Substitutions in a minibinder directed at a Manduca sexta BTB domain-containing protein

The target was a BTB domain-containing protein from the moth Manduca sexta, of which the sequence below may represent a single domain.

Target sequence: MHFVHDTTENRTNTVESPFETDVLRDILIFIYSNTAPRVGEMPDKLLEAADYYQLDRLKEMCVRVLRAKLTVENAIDTLQLADKYRDESLKQATIHFIRDQSPHSIMNSEGWANLKCLRLLTIISRCFVEDDYDPDILKQYITDNEKLNT

Starting design, a minibinder of 70 residues: QKKSEKTEEAGKELKKELEDIVIRYWKKRQRRRRRGGGESEEERREEERDLKELAEALAAIAERFAAAAQ

Predicted complex (target, then binder):
């Protein structure tokens, strides 16, 4: 079976899709070949599209790339993605990475400066001070804050 | 608007307070780890007290965040 991206379909598909052309191209390639050539360049954008189109295997590929590429500069953005898509494995990996950094490094990052979600700020804060991270304890405090924030 | 600026400034102050609390308790944790802490009953009780105090401080900050957002 062949998918052909032509001029007529491009106009119609562009209007029907919330995603950029190169993201959609990788989605189509994935459907037919089970590969995503740009997953290393744009795992965050592909994760959003994969979730939208319910492509679980592509989501797993994106999560693996995000996990493998964790840095101080991207850790908070990655935590936000893990929280948004409810990926507990990525969330725990990202929290573990952040916990291994000094709080000064994380707090100086652009991701920390831009983070306004109190729930995530609390999660990060606790990971620096608790010897045994227990997400169930944090869930109790986070739930109370969500009622106040919403 | 002045209300929006006040809310944003209150948020920055609360975030700074959070940072100071985290650094204080992180330093306590690092000091205990260097001494091989966490094995004695007294050190465990100290950690439990610190974690309870931290949880209470975070809850108070969360309430102030919500009040500033109104």
């Amino acid at each position: 079976m062949h998918f052909v991206h032509d001029t007529t379909e491009n106009r119609t598909n562009t209007v029907e899709s919330p995603f950029e052309t190169d993201v959609l191209r990788d989605i189509l390639i994935f459907i037919y070949s089970n590969t995503a050539p740009r997953v290393g360049e744009m795992p965050d954008k592909l994760l959003e599209a994969a979730d939208y189109y319910q492509l679980d295997r592509l989501k797993e590929m994106c999560v693996r790339v995000l996990r493998a590429k964790l840095t101080v500069e991207n850790a908070i953005d990655t935590l936000q993605l893990a929280d948004k898509y409810r990926d507990e494995s990525l969330k725990q990996a990202t929290i573990h990475f952040i916990r291994d950094q000094s709080p000064h490094s994380i707090m100086n990052s652009e991701g920390w400066a831009n983070l306004k979600c109190l729930r995530l700020l609390t999660i990060i804060s606790r990971c620096f001070v608790e010897d045994d991270y227990d997400p169930d304890i944090l869930k109790q405090y986070i739930t109370d804050n969500e009622k106040l924030n919403t | 608007q002045k209300k929006s600026e006040k809310t944003e400034e209150a948020g920055k102050e609360l975030k700074k307070e959070l940072e100071d609390i985290v650094i204080r308790y992180w330093k306590k944790r690092q000091r205990r780890r260097r001494r091989g802490g966490g094995e004695s009953e007294e050190e465990r009780r100290e950690e439990e007290r610190d974690l309870k105090e931290l949880a209470e401080a975070l809850a108070a900050i969360a309430e102030r965040f919500a009040a500033a957002a109104q």

The site was largely helical and ran from Arg99 to Asp131 of the target. It included nonpolar side chains such as Met107, Trp112, Leu118, Leu121, Phe128 and Val129, together with the loop residues Lys116, Glu130 and Asp131. The binder approached it with two helices. Nothing was measured in a laboratory: every structure and every effect described here was a computed prediction. Each mutant was made from, and compared with, the best design so far.

(1) The first mutant combined Ile23 to Trp with Phe65 to Gln. In the binder's first helix, Ile23 had rested against the target's Pro103, His104 and Met107; in the second, Phe65 had lain on Leu118. The pair seemed to hurt predicted binding and was discarded. No reliable pose emerged, so crowding by the tryptophan and loss of nonpolar contact at position 65 both remained conjectures.

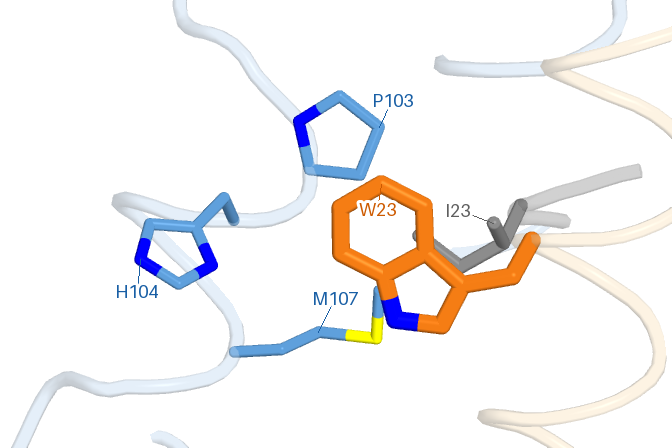
Ile23 to Trp beside Pro103, His104 and Met107, with the old side chain in gray, the new one in orange and the target's residues in blue. Dashes in these pictures mark polar contacts in a single prediction; the text goes by what most predictions agree on, which may be fewer bonds.

(2) Gly11, in the first helix, was changed to Phe, and Glu39, in the binder's loop, to His. Neither original residue had touched the target consistently. In this mutant the modelled interaction was strengthened, and both substitutions were carried forward. Phe11 met the target's Leu115, Lys116 and Leu121, while His39 formed no lasting contact. The ring plausibly covered surface that glycine had left bare, although the two effects were not separated.

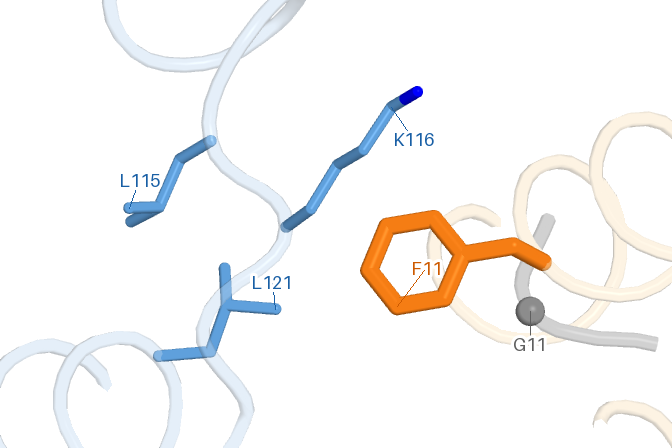
Gly11 to Phe, shown with the target's Leu115, Lys116 and Leu121.

(3) Leu51, a second-helix residue that only grazed the target's Val129 and Glu130, was changed to Glu. Predicted affinity stayed about where it was, and the leucine was retained. Glu51 lay near the like charge of Asp131, and the binder's Leu58 gained contact with Arg126. Position 51 was probably too peripheral for either the lost leucine or the added charge to matter much.

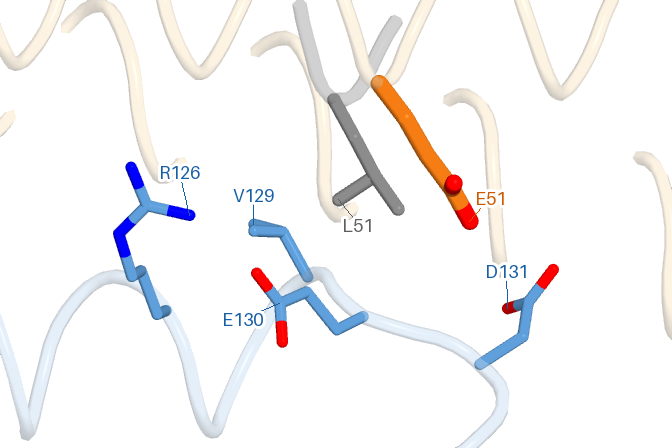
Leu51 to Glu near the target's Arg126, Val129, Glu130 and Asp131.

(4) Trp26 to Lys was paired with Leu51 to Ile. Trp26, in the first helix, had lain against the target's Pro103 and Phe128, whereas Leu51 made only marginal contact. The binder was now predicted to bind far less readily, and the mutant was rejected. The complex could not be modelled with confidence. A flexible, charged lysine would be a poor replacement for an indole between these nonpolar rings, but that substitution was not tested alone.

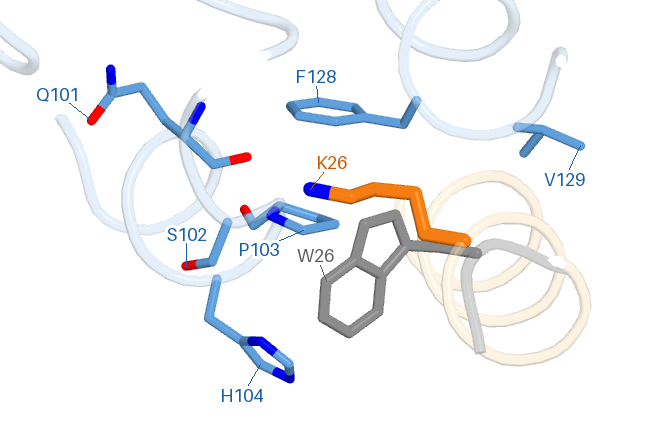
Trp26 to Lys, overlaid on the earlier design's pose, with target residues including Pro103, His104 and Phe128.

(5) The next mutant carried Arg32 to Ser and Leu54 to Glu. Arg32, in the first helix, had brushed the target's Val129 and Asp131, and Leu54, in the second, had pressed on Val129. These changes appeared to hurt predicted binding severely, and neither was kept. Ser32 had no stable partner, Glu54 scarcely reached Val129, and the binder's Ala62 parted from Leu118. A carboxylate may have been ill suited to a nonpolar contact beside an acidic loop, though the loss of arginine could also have contributed.

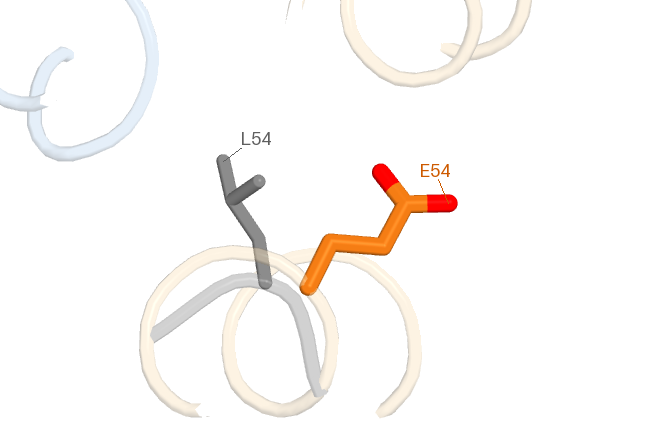
Leu54 to Glu, with the old binder overlaid on the new pose and no target residue near enough to be drawn.

(6) Val22 to Thr was introduced with Leu51 to Arg. Val22, in the first helix, had sat among the target's Met107, Ser125 and Phe128, with Leu51 still at the margin. The computed interaction was strengthened, and this mutant became the best design so far. Thr22 kept the valine's contacts and added a hydrogen bond to Ser125, which the binder's Leu18 now also touched; Arg51 made no consistent contact. Threonine offers a hydroxyl within a valine-like shape, which may have suited this partly polar spot, but the gain belonged to the pair.

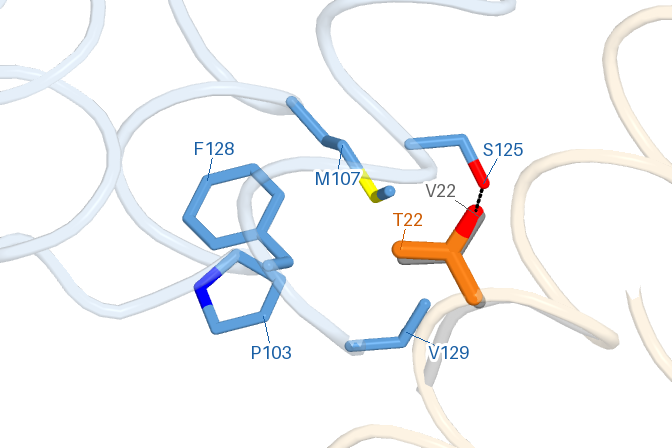
Val22 to Thr among the target's Met107, Ser125, Phe128 and neighbouring residues.

(7) Leu54, whose contact was with the target's Val129, was changed to Phe. With this single substitution the predicted affinity rose, and it was carried forward. Phe54 still lay on Val129 but also extended to Ser125 and Arg126. The broader ring presumably covered more of the target helix, including the nonpolar stem of the arginine.

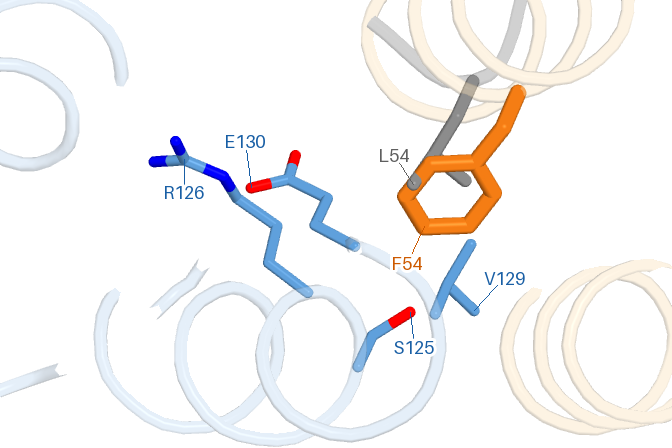
Leu54 to Phe, shown with the target's Ser125, Arg126, Val129 and Glu130.

(8) Two first-helix substitutions followed, Tyr25 to Phe and Arg32 to Tyr. Tyr25 had rested on the target's Val129, and Arg32 by this stage formed a salt bridge with Asp131. The binder was expected to bind much as before, and neither change was adopted. Phe25 preserved the contact with Val129, while Tyr32 found no regular partner. Both the tyrosine hydroxyl and this salt bridge therefore appeared dispensable.

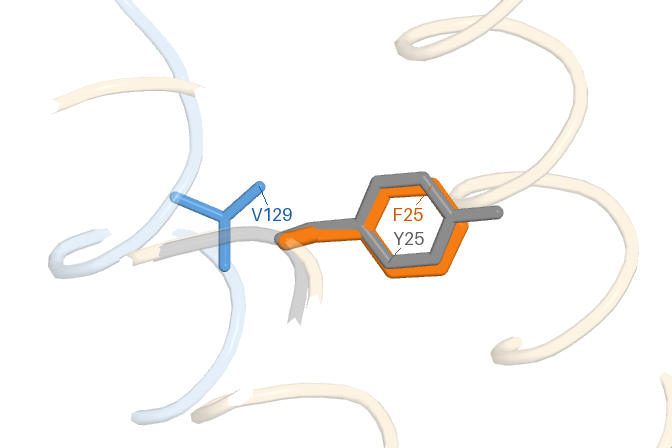
Tyr25 to Phe beside the target's Val129.

(9) Lys15 to Leu was combined with Thr22 to Val. Lys15, in the first helix, had lain on the target's Trp112 and hydrogen-bonded to the backbone of Trp112, Ala113 and Leu115; Thr22 had bonded to Ser125. The combination seemed neutral for predicted binding and was not retained. Leu15 touched Trp112 and Leu121, and Val22 kept the threonine's packing without its hydrogen bond. New nonpolar contact may have offset the lost polar interactions, or those interactions may have contributed little.

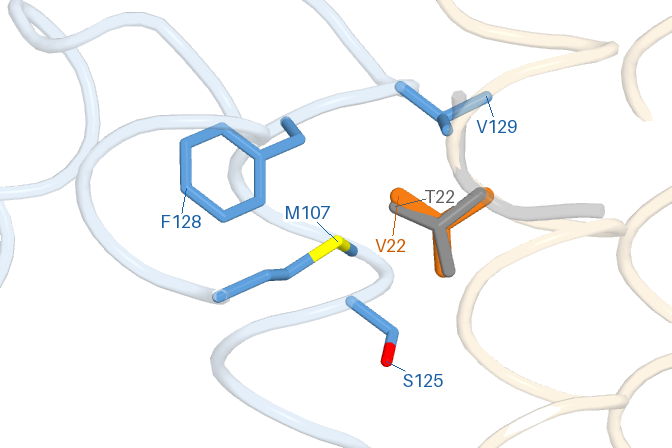
Thr22 to Val, shown with the target's Met107, Ser125, Phe128 and Val129.

(10) Phe11 was changed to Met and Phe54 to Asn. The former had contacted the target's Lys116 and Leu121, and the latter Ser125, Arg126 and Val129. In this mutant the modelled interaction was weakened, so both phenylalanines stayed. Met11 reached only Lys116, and Asn54 only Val129. Reduced nonpolar coverage was the likely cause, though it could not be apportioned between the positions.

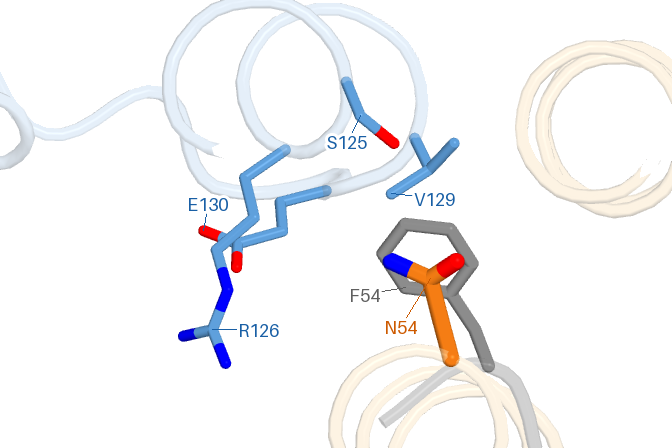
Phe54 to Asn near the target's Ser125, Arg126, Val129 and Glu130.

(11) Phe11 to Val was tested with Thr22 to Leu. Phe11 had lain against the target's Lys116 and Leu121, and Thr22 against Met107, Ser125 and Phe128. Computed affinity fell, and the mutant was set aside. Val11 had no persistent contact, while Leu22 exchanged Met107 for Pro103 and could not hydrogen-bond to Ser125. The longer leucine may have fitted poorly where valine and threonine had been accommodated, perhaps compounding the loss of the ring.

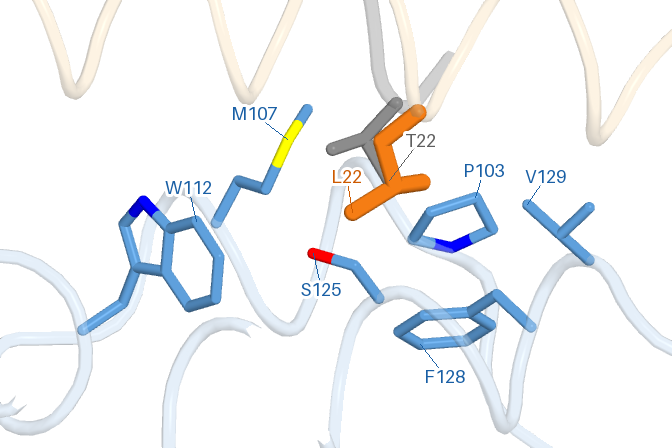
Thr22 to Leu among the target's Pro103, Met107, Ser125, Phe128 and nearby residues.

(12) Arg51, which had no consistent partner on the target, was changed to Glu. The binder was predicted to bind about as readily as before, and the arginine remained. Glu51 made only glancing contact with the target's Glu130 and Asp131. Tolerance of a full charge reversal again suggested that this position lay outside the working interface.

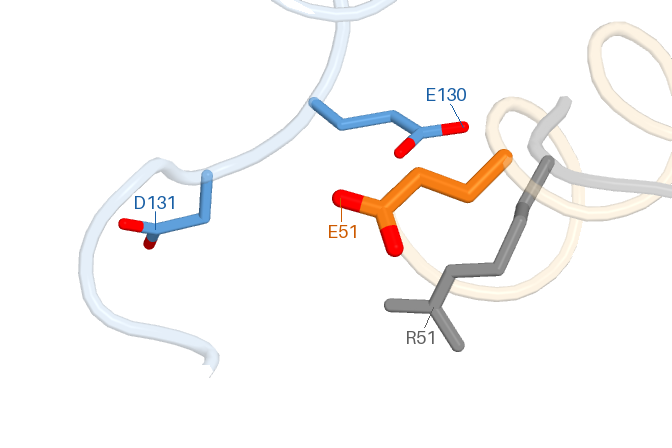
Arg51 to Glu beside the target's Glu130 and Asp131.

(13) Glu8 to Ser was paired with Phe11 to Val. Glu8, early in the first helix, had formed a salt bridge with the target's Lys116, and Phe11 had touched Lys116 and Leu121. The pair seemed to leave predicted binding unchanged and was not carried forward. Ser8 just reached Lys116, and this time Val11 packed against it. Neither the salt bridge nor the ring appeared essential, which pointed towards Leu22 in the previous Val11 mutant without proving its role.

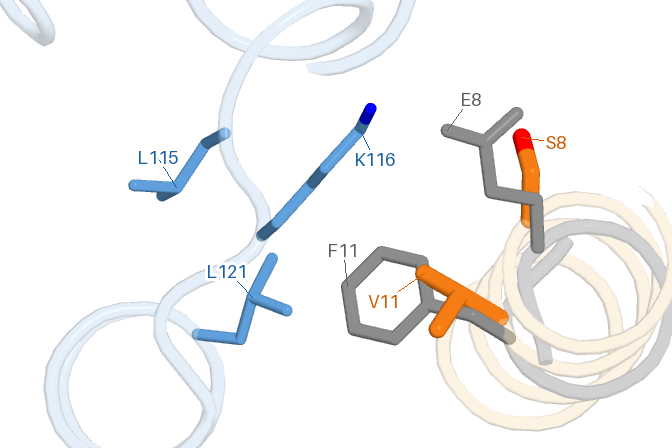
Phe11 to Val and Glu8 to Ser, shown with the target's Leu115, Lys116 and Leu121.

(14) Lys15 was changed to Glu, and its first-helix neighbour Leu18 to Tyr. Lys15 had bonded to the target's backbone at Trp112, Ala113 and Leu115, and Leu18 had contacted Trp112, Leu121 and Ser125. The predicted interaction was weakened, and the mutant was dropped. Glu15 touched only Leu121, while Tyr18 lay against Leu118, Leu121 and Thr122, hydrogen-bonding to the last. Both had left Trp112, and the binder's Leu58 and Phe65 also lost contacts. Glutamate cannot donate hydrogen bonds to backbone carbonyls, and the bulkier tyrosine may have displaced the second helix.

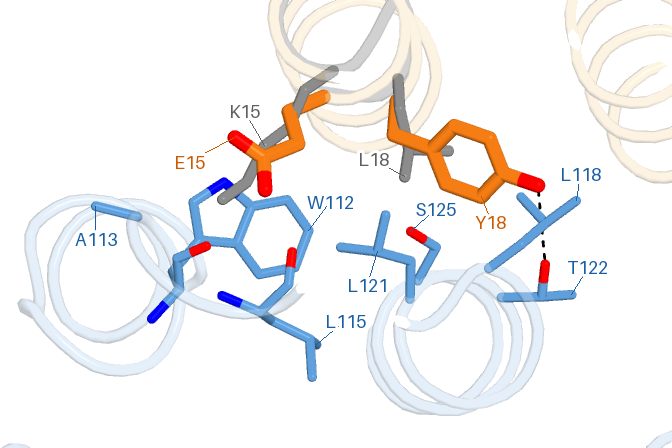
Lys15 to Glu and Leu18 to Tyr, with target residues including Trp112, Leu118, Leu121 and Thr122.

(15) Arg32 to Tyr was combined with Phe54 to Lys. Arg32 had paired with the target's Asp131, and Phe54 had covered Ser125, Arg126 and Val129. Predicted affinity fell steeply, and both substitutions were rejected. Tyr32 made no lasting contact; Lys54 kept Val129 and formed a salt bridge with Glu130. Elsewhere the binder's Arg29 lost its salt bridge to Asp131, and Leu58 left Thr122 and Arg126. Since Tyr32 had been tolerated earlier, Lys54 was the likelier cause, its ion pair apparently failing to replace the ring's packing.

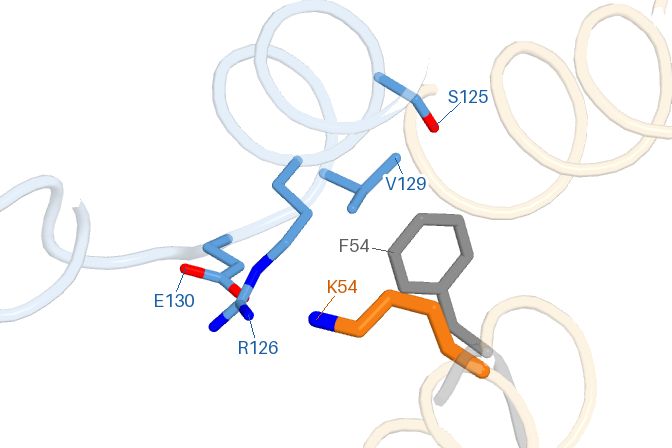
Phe54 to Lys, shown with the target's Ser125, Arg126, Val129 and Glu130.

(16) Ala62, which lay against the target's Leu118 from the second helix, was changed to Ile. The modelled binder engaged its target about as well as before, and the alanine was kept. Ile62 touched Thr122 and Leu148 instead. The larger side chain seemed to trade one modest contact for others without net benefit.

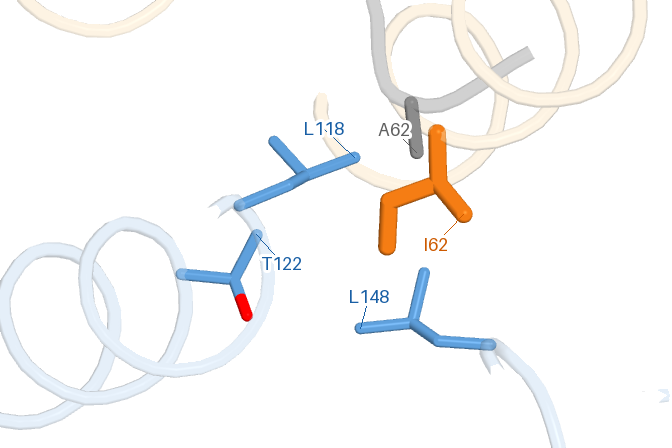
Ala62 to Ile near the target's Leu118, Thr122 and Leu148.

(17) Ile23 to Val was tested with Phe65 to Leu. Ile23 had contacted the target's His104 and Met107, and Phe65 had contacted Leu118 and Leu121. The pair appeared neutral for predicted binding and was not adopted. Val23 retained His104, and Leu65 retained Leu118. Slightly smaller nonpolar residues evidently preserved enough packing, unlike the earlier combination of tryptophan and glutamine.

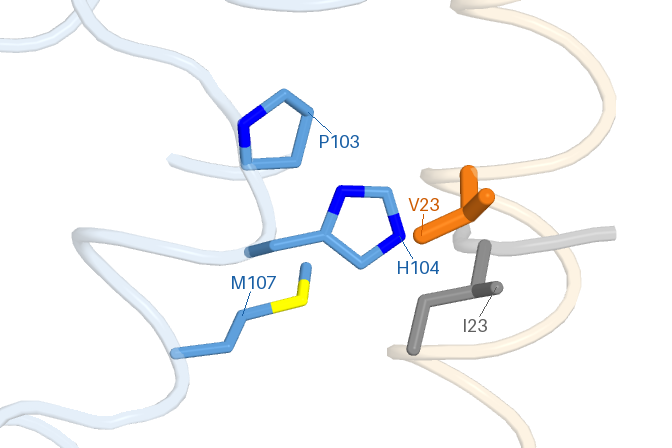
Ile23 to Val beside the target's Pro103, His104 and Met107.

The best design overall was the seventh mutant, which carried Gly11 to Phe, Val22 to Thr, Glu39 to His, Leu51 to Arg and Leu54 to Phe. It was predicted to bind far better than the starting design, and its interface was modelled with confidence.

Final design: QKKSEKTEEAFKELKKELEDITIRYWKKRQRRRRRGGGHSEEERREEERDRKEFAEALAAIAERFAAAAQ

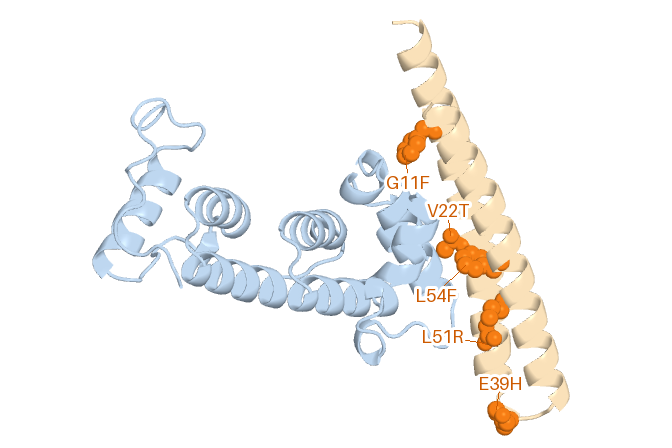
The whole final complex, with the target in pale blue, the binder in pale orange and the side chains that differ from the start as orange spheres.

Taken together, the predictions favoured broad nonpolar coverage of the target's helices. The clearest preference was for phenylalanine at binder position 54, over Ser125, Arg126 and Val129; every mutant with a polar or charged residue there fared worse, though each carried a second change. Along the first helix, the favoured arrangement placed Leu18 on Trp112 and Leu121, a compact threonine or valine at position 22 against Met107, Ser125 and Phe128, and Trp26 against Pro103 and Phe128. Position 15 accepted lysine or leucine against Trp112, position 25 either aromatic residue tried, and positions 23 and 65 moderately sized nonpolar residues. Phenylalanine at position 11 accompanied a gain but was not indispensable. Glu19 on Trp112, Arg29 near Asp131 and Leu58 on Thr122 and Arg126 also contributed contacts but were never varied.

The predictions gave little weight to the charge at position 51 or to the salt bridges from positions 8 and 32. On the evidence of paired substitutions, they disfavoured added bulk at positions 18, 22 and 23, glutamate at 15, glutamine at 65 and, most strongly, a charged side chain at 26 or 54.